# Designing an antibody Fv against UPF0201 protein DRO42_00580

The target is UPF0201 protein DRO42_00580 from Candidatus Bathyarchaeota archaeon: MTRVEIAVEAVVNPTESVEKVERAVRNVLGDVDLKQHTRGNTTVLECHMNGVESLRHLREQLRRARIRGAARALLTRSTQGSTLIFGLNRQAAYAGRVSFYHSREAPLGPIKITIRGDVDAAIRYLCEQ

Starting Fv (chains numbered sequentially; H: marks heavy, L: light, and target residues have no prefix): VH: EVQLQESGAELMKPGASVKISCKATGYIFFFFDYEWIKQRPGHSLEWIGEIKLLYGIEYYNEKVKGKVTFTADASSNTAYMQLSSLTSEDSAVYYCARRDIFGQYWGQGTTLTVSS VL: DIELTQSPATLSVTPGDSVSLSCRASQSVGNGLHWYQQKSHESPRLLIKYASTLQSGIPSRFSGSGSGTDFTLSINSVETEDFGVYFCQQAESETKTFGGGTKLDIK

The predicted pose of the binder on its target:
């Protein structure tokens, strides 16, 4: 059993509906347990999962989009020690597509995914298995 | 294992400005929120504000508006807090903290002393 | 600003005792209440977030409970390394605030 902790975070901007952001998250990560937290007038959606198998839906999305090679390169350089952190474009996710977040292109921010532990195993799971 | 390295202690005169740095490691600098916290000797912690780099959003405690400015340099993985118009009330330890969903990491603190 | 009132201000105990520290908010903060420990000459350390979620690397003798305005940090069987100051923080509002702290001292 590969030891990884996985966390998902998506900030619901004032111009967005919670339901749309939830759908975007579920389109790329599947049926995950999303919890809501507030700060002032902002809602944050969070999910905590364990094990690489929690990433099964994302793995299938990357495979379907035929971008696993590019994903491996991006994920590898997004690793520091035992921490891997990256973003998915939420507008693409809402449309049912997986695309990596590029901070200068998406003012609404990403679906942020943080993986801690055996991050090399997580990358292999997502990109090679 | 993640460390935040703050700039060293500062001795300043009233009316001056100071810029305190908080250097993080790695490519993933801009995925984090950076917070700044003040602690005067014998006092509790006081939240100064934060910068959410992914969103380009800065929050300031109302009490420090006009005195404090946050900036960041992605090329050096460093967050900055500038304090202007220093008074003796600004003498304190200033912490930076980096927040992610798993937890929060604090710098070692920068001691600022403002005396005439 | 949301004010947080911590009580007691100081709590003197013997290692092995179990203790509860109180934090009361001036208005509801939902579960947006976090607990920090600060030992002498150290930076604060996050213990519990969202009232009850124990952080990685924090001993299981620490636990948190409460919601709304009344929150409790519990330490079951205090150890010598637990002495220090404990702060609560609310992050429900845009401006975050800390409580005044509870000093946990050896009796």
């Amino acid at each position: 059993m590969t030891r990884v902790e996985i966390a998902v975070e998506a900030v619901v901007n004032p111009t967005e509906s919670v339901e749309k952001v939830e759908r975007a998250v579920r389109n790329v990560l599947g049926d995950v347990d999303l919890k809501q937290h507030t700060r002032g007038n902002t809602t944050v959606l969070e999910c905590h999962m364990n094990g690489v198998e929690s990433l099964r839906h994302l793995r299938e999305q990357l495979r379907r989009a035929r971008i696993r090679g590019a994903a491996r390169a991006l994920l590898t350089r997004s690793t520091q020690g035992s921490t891997l952190i990256f973003g998915l474009n939420r507008q693409a996710a809402y449309a049912g597509r997986v695309s990596f977040y590029h901070s200068r292109e998406a003012p609404l921010g990403p679906i942020k995914i943080t993986i801690r532990g055996d991050v090399d195993a997580a990358i292999r799971y997502l990109c090679e298995q | 294992e993640v460390q935040l390295q703050e700039s060293g202690a500062e001795l300043m005169k009233p009316g001056a400005s100071v810029k305190i740095s908080c250097k993080a490691t790695g490519y993933i600098f801009f995925f984090f929120d950076y917070e700044w916290i003040k602690q005067r000797p014998g006092h509790s912690l006081e939240w100064i504000g934060e910068i959410k780099l992914l969103y380009g959003i800065e929050y300031y405690n109302e009490k420090v508006k006009g005195k404090v400015t946050f900036t960041a340099d992605a090329s050096s993985n460093t967050a900055y807090m500038q304090l202007s118009s220093l008074t003796s009330e600004d003498s304190a330890v200033y912490y930076c903290a980096r927040r992610d969903i798993f937890g929060q990491y604090w710098g070692q603190g920068t001691t600022l002393t403002v005396s005439s | 600003d949301i004010e947080l009132t911590q009580s007691p201000a100081t709590l003197s105990v013997t290692p092995g005792d179990s203790v509860s520290l109180s934090c009361r908010a001036s208005q509801s903060v939902g579960n947006g209440l976090h607990w920090y420990q600060q030992k002498s000459h150290e930076s604060p350390r996050l213990l519990i977030k969202y009232a009850s979620t124990l952080q990685s690397g924090i001993p299981s003798r620490f636990s948190g409970s409460g919601s709304g305005t009344d929150f409790t940090l519990s330490i079951n069987s205090v150890e010598t390394e637990d002495f220090g100051v404990y702060f609560c923080q609310q992050a429900e509002s845009e401006t975050k605030t800390f409580g005044g702290g509870t000093k946990l001292d050896i009796k």

Every structure and binding outcome here is a computer prediction, not a measurement.

## The heavy-chain loops

Q: Would phenylalanine in place of H:Leu54 disrupt predicted binding?

A: Yes, predicted binding is severely disrupted, and the starting design remains the running best. Leucine touches only Pro110. The ring also reaches Gly87, Tyr101 and Lys112, but H:Phe31 loses its packing against Lys112, which suggests crowding.

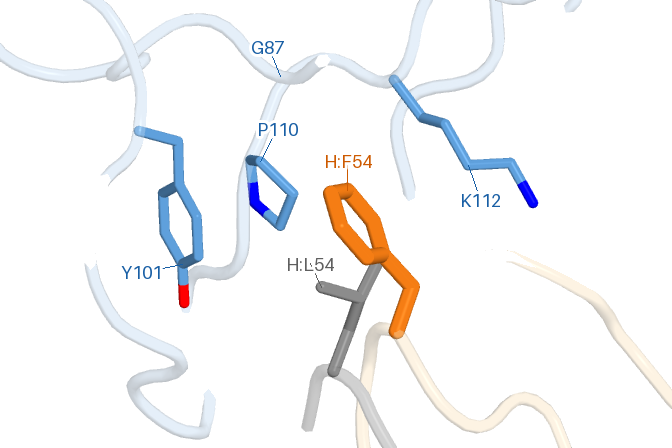
Phenylalanine (orange) in place of H:Leu54 (gray), with target Gly87, Tyr101, Pro110 and Lys112 (blue). Only one of the repeated predictions is pictured each time, with dashes for its possible hydrogen bonds; the text counts only contacts that most of the models share.

Q: True or false: tryptophan in place of H:Tyr55, with aspartate in place of H:Ile101, would boost predicted affinity.

A: True, predicted affinity goes up, and both mutations are kept. Tryptophan gives up Leu108 but adds Glu9, Ala10 and Lys112, while aspartate trades Glu46 for His48. Salt bridges appear from H:Lys52 to Glu9 and from H:Asp100 to Arg116, although L:Tyr50 and L:Glu92 lose contacts. Either mutation could be responsible.

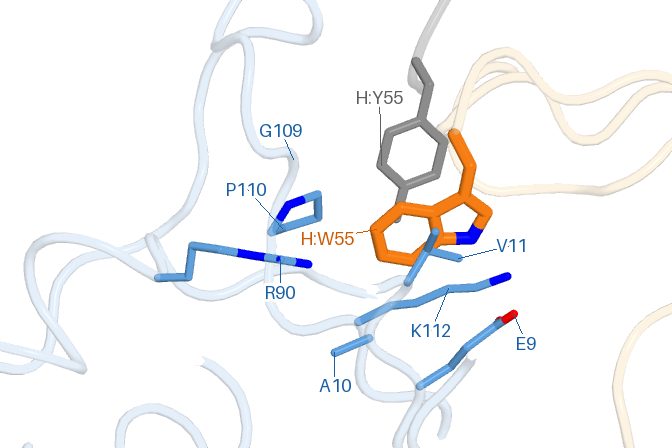
Tryptophan in place of H:Tyr55, with target Glu9, Ala10, Val11, Pro110 and Lys112.

Q: Characterise the effect on binding of leucine in place of H:Ile28, with tryptophan in place of H:Phe31.

A: Favourable: modelled binding improves, and both carry forward. Leucine meets Gln80 and Ile85, where isoleucine meets Ser78. Tryptophan retains phenylalanine's contacts and adds Tyr101. Together they may bury more surface around Ile85.

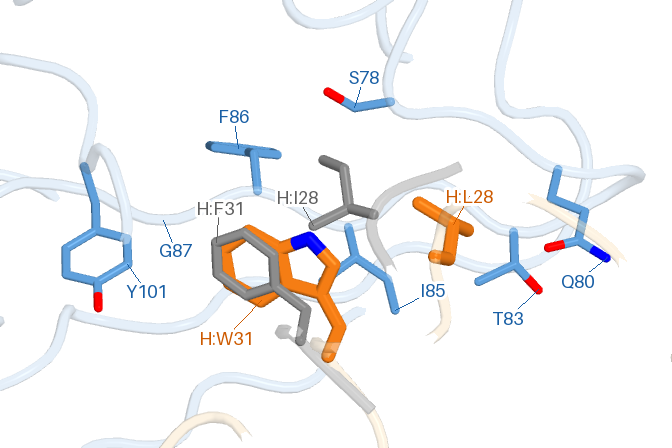
Leucine in place of H:Ile28 and tryptophan in place of H:Phe31, with target Ser78, Gln80, Ile85 and Tyr101.

Q: Predict the direction in which glutamine in place of H:Tyr59 shifts affinity.

A: Downward; predicted affinity drops, so tyrosine stays. Glutamine preserves the hydrogen bond to Thr42 but not the packing against Arg39, which also loses its bonds to H:Glu50 and L:Glu94. The ring probably holds that arginine in position.

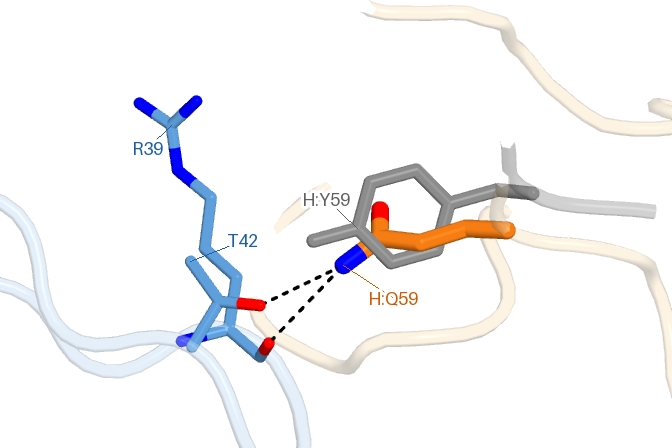
Glutamine in place of H:Tyr59, with target Arg39 and Thr42.

Q: If we put threonine in place of H:Gly26 and alanine in place of H:Phe102, do we lose predicted affinity?

A: Yes, predicted affinity falls, and neither is kept. Threonine gains a hydrogen bond to Gln80, but alanine abandons the ring's contacts with Glu5, Ile6, Ala7, Thr114 and Arg116. Uncovering these strands is the likelier cause, though this step does not isolate it.

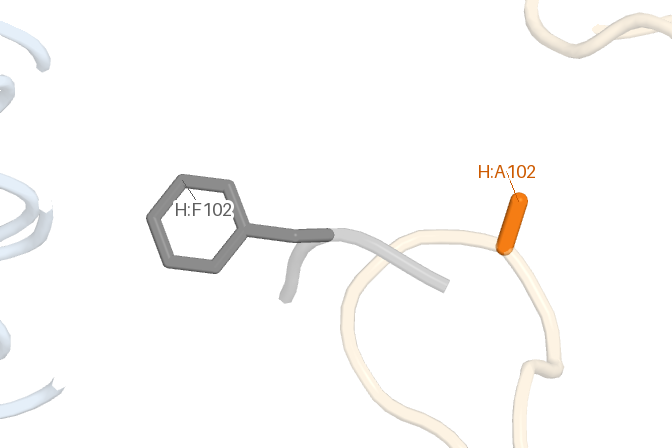
Alanine in place of H:Phe102, with the old binder overlaid on the new pose and no target residue near enough to draw.

Q: Would isoleucine in place of H:Leu54 disrupt predicted binding?

A: No, predicted binding looks about the same, and leucine stays. Isoleucine keeps Pro110 and exchanges Lys112 for Tyr101, while H:Asp100 loses its salt bridge. An aliphatic side chain of equal size seems tolerated.

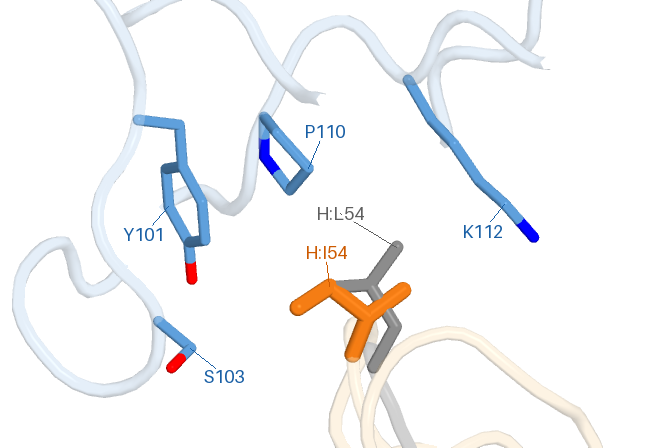
Isoleucine in place of H:Leu54, with target Tyr101, Ser103, Pro110 and Lys112.

## Around target Arg116 and Arg39

Q: True or false: aspartate in place of H:Gly103 would boost predicted affinity.

A: True, computed affinity rises, and aspartate joins the running best. Glycine only grazes Arg116, whereas aspartate takes over the salt bridge to it from H:Asp100. The new carboxylate may be better placed.

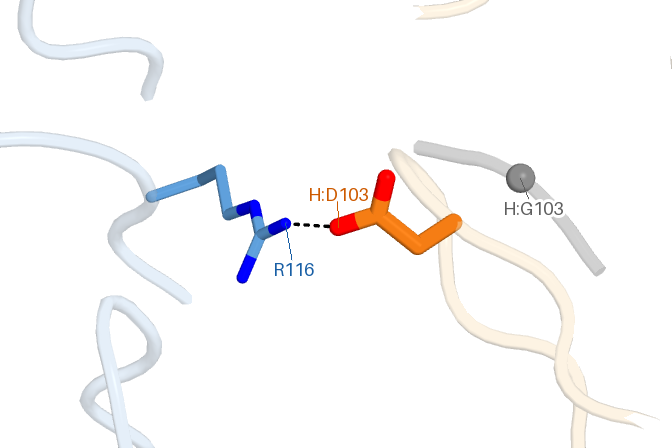
Aspartate in place of H:Gly103, with target Arg116.

Q: Characterise the effect on binding of leucine in place of H:Glu50.

A: Unfavourable: predicted binding suffers, so glutamate stays. Leucine forfeits the salt bridge to Arg39 and finds no lasting contact. That arginine appears to need a countercharge.

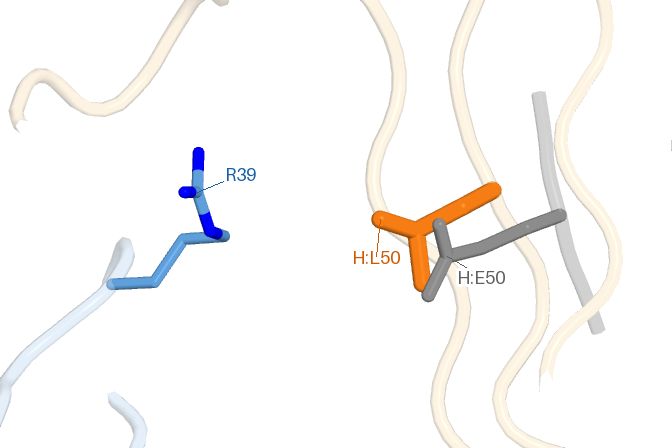
Leucine in place of H:Glu50, with target Arg39.

## The CDR-H1 and CDR-H2 surface

Q: Predict how affinity shifts with arginine in place of H:Leu54 and leucine in place of H:Trp55.

A: Downward; predicted affinity drops steeply, and both are discarded. Of tryptophan's broad footprint, leucine retains only Val11. Arginine still meets Tyr101 and Pro110 but leaves Lys112. Reduced coverage and a positive charge near that lysine could both contribute.

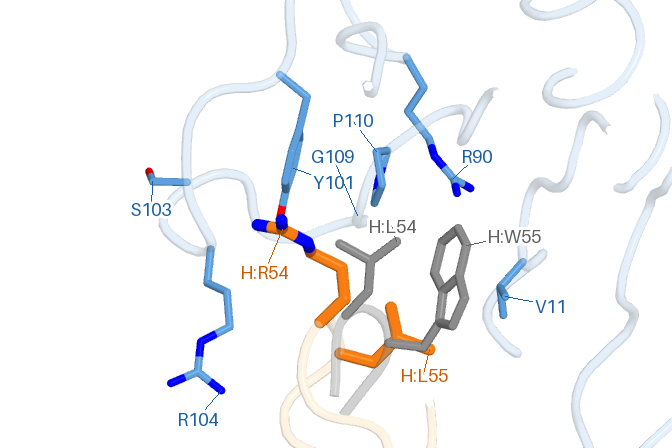
Arginine in place of H:Leu54 and leucine in place of H:Trp55, with target Val11, Tyr101 and Pro110.

Q: If we put tryptophan in place of H:Glu50 and glutamine in place of H:Tyr59, do we lose predicted affinity?

A: Yes, predicted affinity falls sharply, and the running best stands. Tryptophan rests against Arg39 without a salt bridge, and glutamine contacts Gly40 instead of Arg39. Removing both of the arginine's partners probably compounds the losses seen at each position alone.

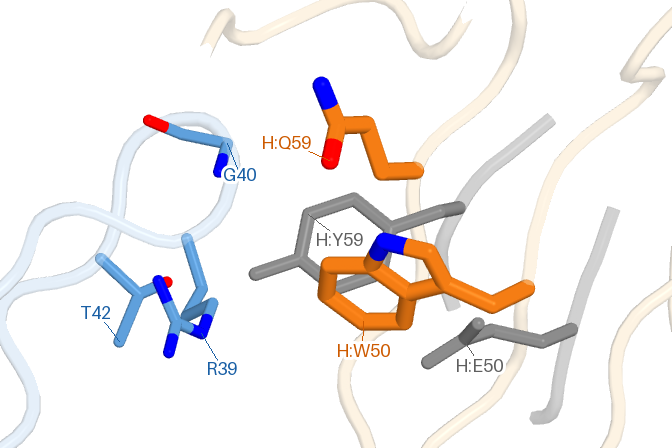
Tryptophan in place of H:Glu50 and glutamine in place of H:Tyr59, with target Arg39, Gly40 and Thr42.

Q: Would leucine in place of H:Phe30, with phenylalanine in place of H:Leu54, disrupt predicted binding?

A: Yes, modelled binding is badly disrupted, and neither is kept. H:Leu30 gives up only a faint contact with Ser103. H:Phe54 and H:Trp55 both miss Lys112, and H:Trp31 loses Gly87 and Tyr101. As in the first step, the added ring seems to unsettle its neighbours.

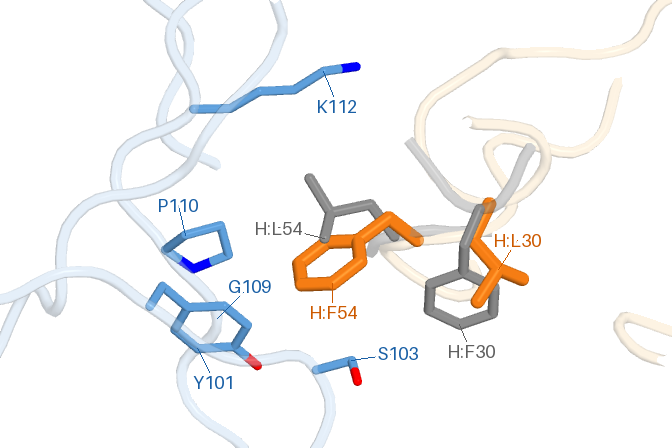
Leucine in place of H:Phe30 and phenylalanine in place of H:Leu54, with target Tyr101, Ser103, Pro110 and Lys112.

Q: True or false: lysine in place of H:Trp31 would boost predicted affinity.

A: False; predicted affinity goes far down, so tryptophan stays. Lysine adds hydrogen bonds to Ser78 and the Ile85 backbone but loses Phe86, Gly87 and Tyr101. Those bonds apparently cannot replace a broad aromatic face.

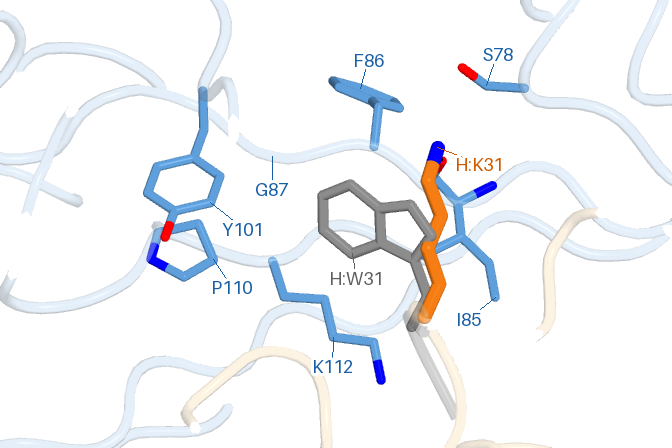
Lysine in place of H:Trp31, with target Ser78, Ile85, Phe86, Gly87 and Tyr101.

## The target's strands and adjoining loops

Q: Characterise the effect on binding of glutamate in place of H:Leu54, with valine in place of H:Arg99.

A: Unfavourable: predicted binding suffers greatly, and both are dropped. Glutamate forms a salt bridge with Lys112 but sits near the like-charged Glu9 and loses Tyr101 and Pro110. Valine removes a positive charge beside Arg39 and makes no stable contact. Lost packing and repulsion may outweigh those gains, though the mutations cannot be separated here.

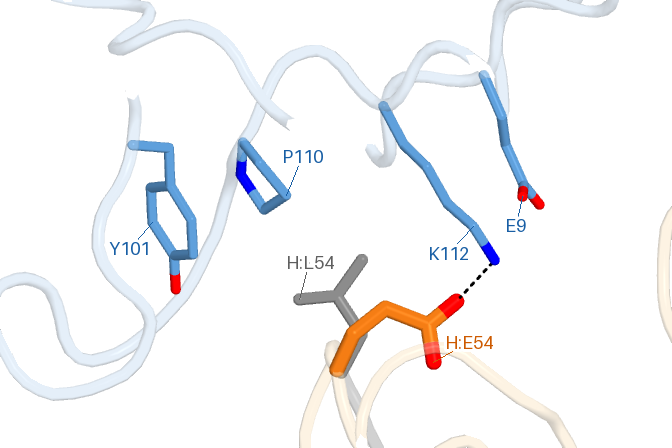
Glutamate in place of H:Leu54, with target Glu9, Tyr101, Pro110 and Lys112.

Q: Predict the direction in which tyrosine in place of H:Ile57 shifts affinity.

A: Downward; computed affinity drops, so isoleucine stays. Tyrosine keeps Val11, adding Thr42 and a hydrogen bond to Asn13. However, H:Tyr59 and L:Glu94 lose hydrogen bonds to Arg39, so the extra bulk may disturb that network.

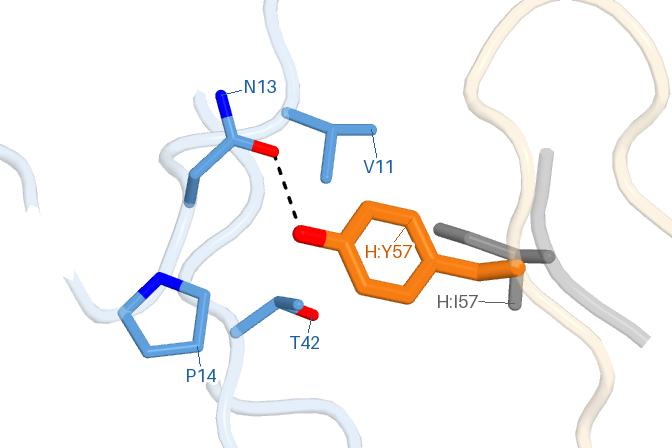
Tyrosine in place of H:Ile57, with target Val11, Asn13, Pro14 and Thr42.

Q: If we put arginine in place of H:Trp31 and tryptophan in place of H:Phe102, do we lose predicted affinity?

A: Yes, predicted affinity falls, and neither carries forward. H:Trp102 retains phenylalanine's contacts and adds a hydrogen bond to Glu5. Arginine, like lysine earlier, bonds to Ser78 and Ile85 while losing Phe86, Gly87 and Tyr101, making it the likelier cause.

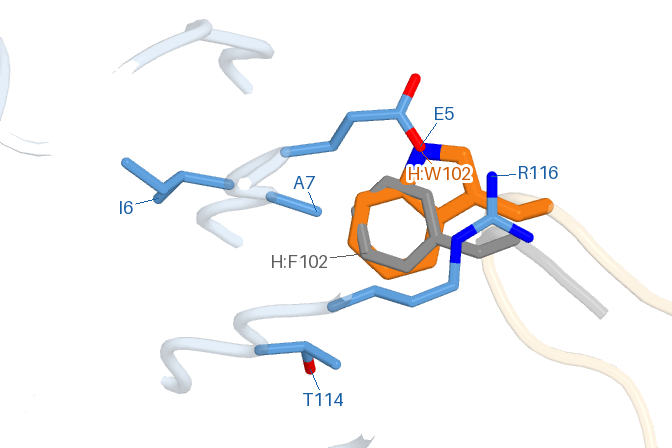
Tryptophan in place of H:Phe102, with target Glu5, Ile6, Ala7, Thr114 and Arg116.

Q: Would arginine in place of H:Tyr27, with asparagine in place of H:Asp100, disrupt predicted binding?

A: No, the pair enhances predicted binding and is kept. Tyrosine only brushes Arg77 and Gln80, whereas arginine hydrogen-bonds to the Thr79 backbone and, through its own backbone, to Gln80. Asparagine, like aspartate, hardly reaches the target, though shedding a charge no longer paired with Arg116 might also help.

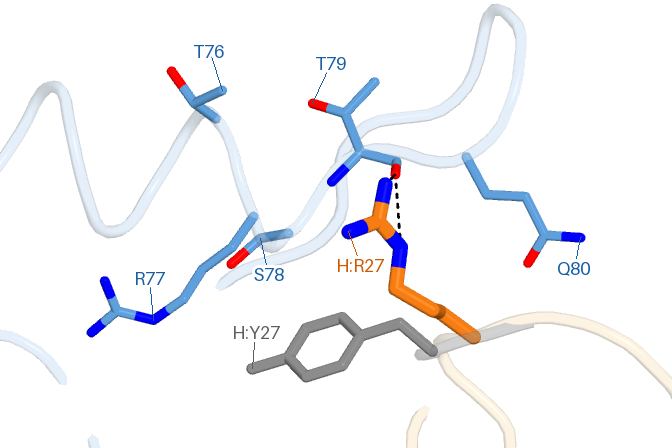
Arginine in place of H:Tyr27, with target Arg77, Thr79 and Gln80.

## The whole interface

The best design overall, predicted to bind far better than the start and with a confidently modelled interface, is: VH: EVQLQESGAELMKPGASVKISCKATGRLFFWFDYEWIKQRPGHSLEWIGEIKLLWGIEYYNEKVKGKVTFTADASSNTAYMQLSSLTSEDSAVYYCARRNDFDQYWGQGTTLTVSS VL: DIELTQSPATLSVTPGDSVSLSCRASQSVGNGLHWYQQKSHESPRLLIKYASTLQSGIPSRFSGSGSGTDFTLSINSVETEDFGVYFCQQAESETKTFGGGTKLDIK

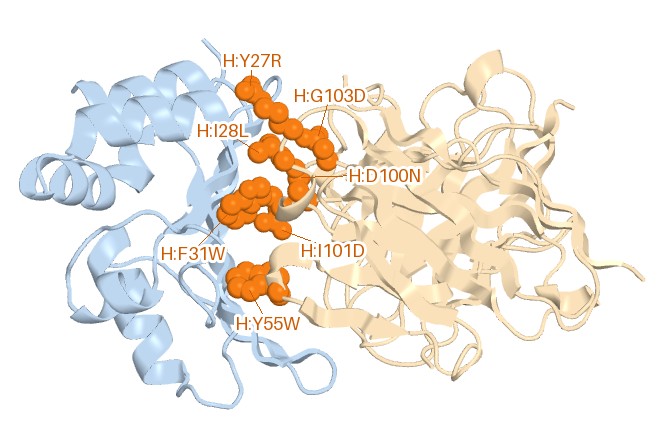
The final complex, with the target pale blue, the binder pale orange and side chains that differ from the start as orange spheres.

The predictions favour a hydrophobic heavy-chain surface: broad aromatics at H:Trp31 over Ile85 and Tyr101, H:Trp55 over Val11 and Pro110, and H:Phe102 over Ala7 and Thr114, with medium aliphatic side chains at H:Leu54 and H:Ile57.

They also favour acids facing the target's arginines: H:Asp103 for Arg116, and H:Glu50 for Arg39, supported by the ring of H:Tyr59. H:Arg27, H:Leu28, H:Trp55, H:Asn100, H:Asp101 and H:Phe102 are tested only in paired mutations, so their individual value is less certain.

The predictions argue against a ring, and probably a charge, in place of H:Leu54, a basic residue in place of H:Trp31, shrinking the main aromatics, and new contacts that come at the expense of the network around Arg39.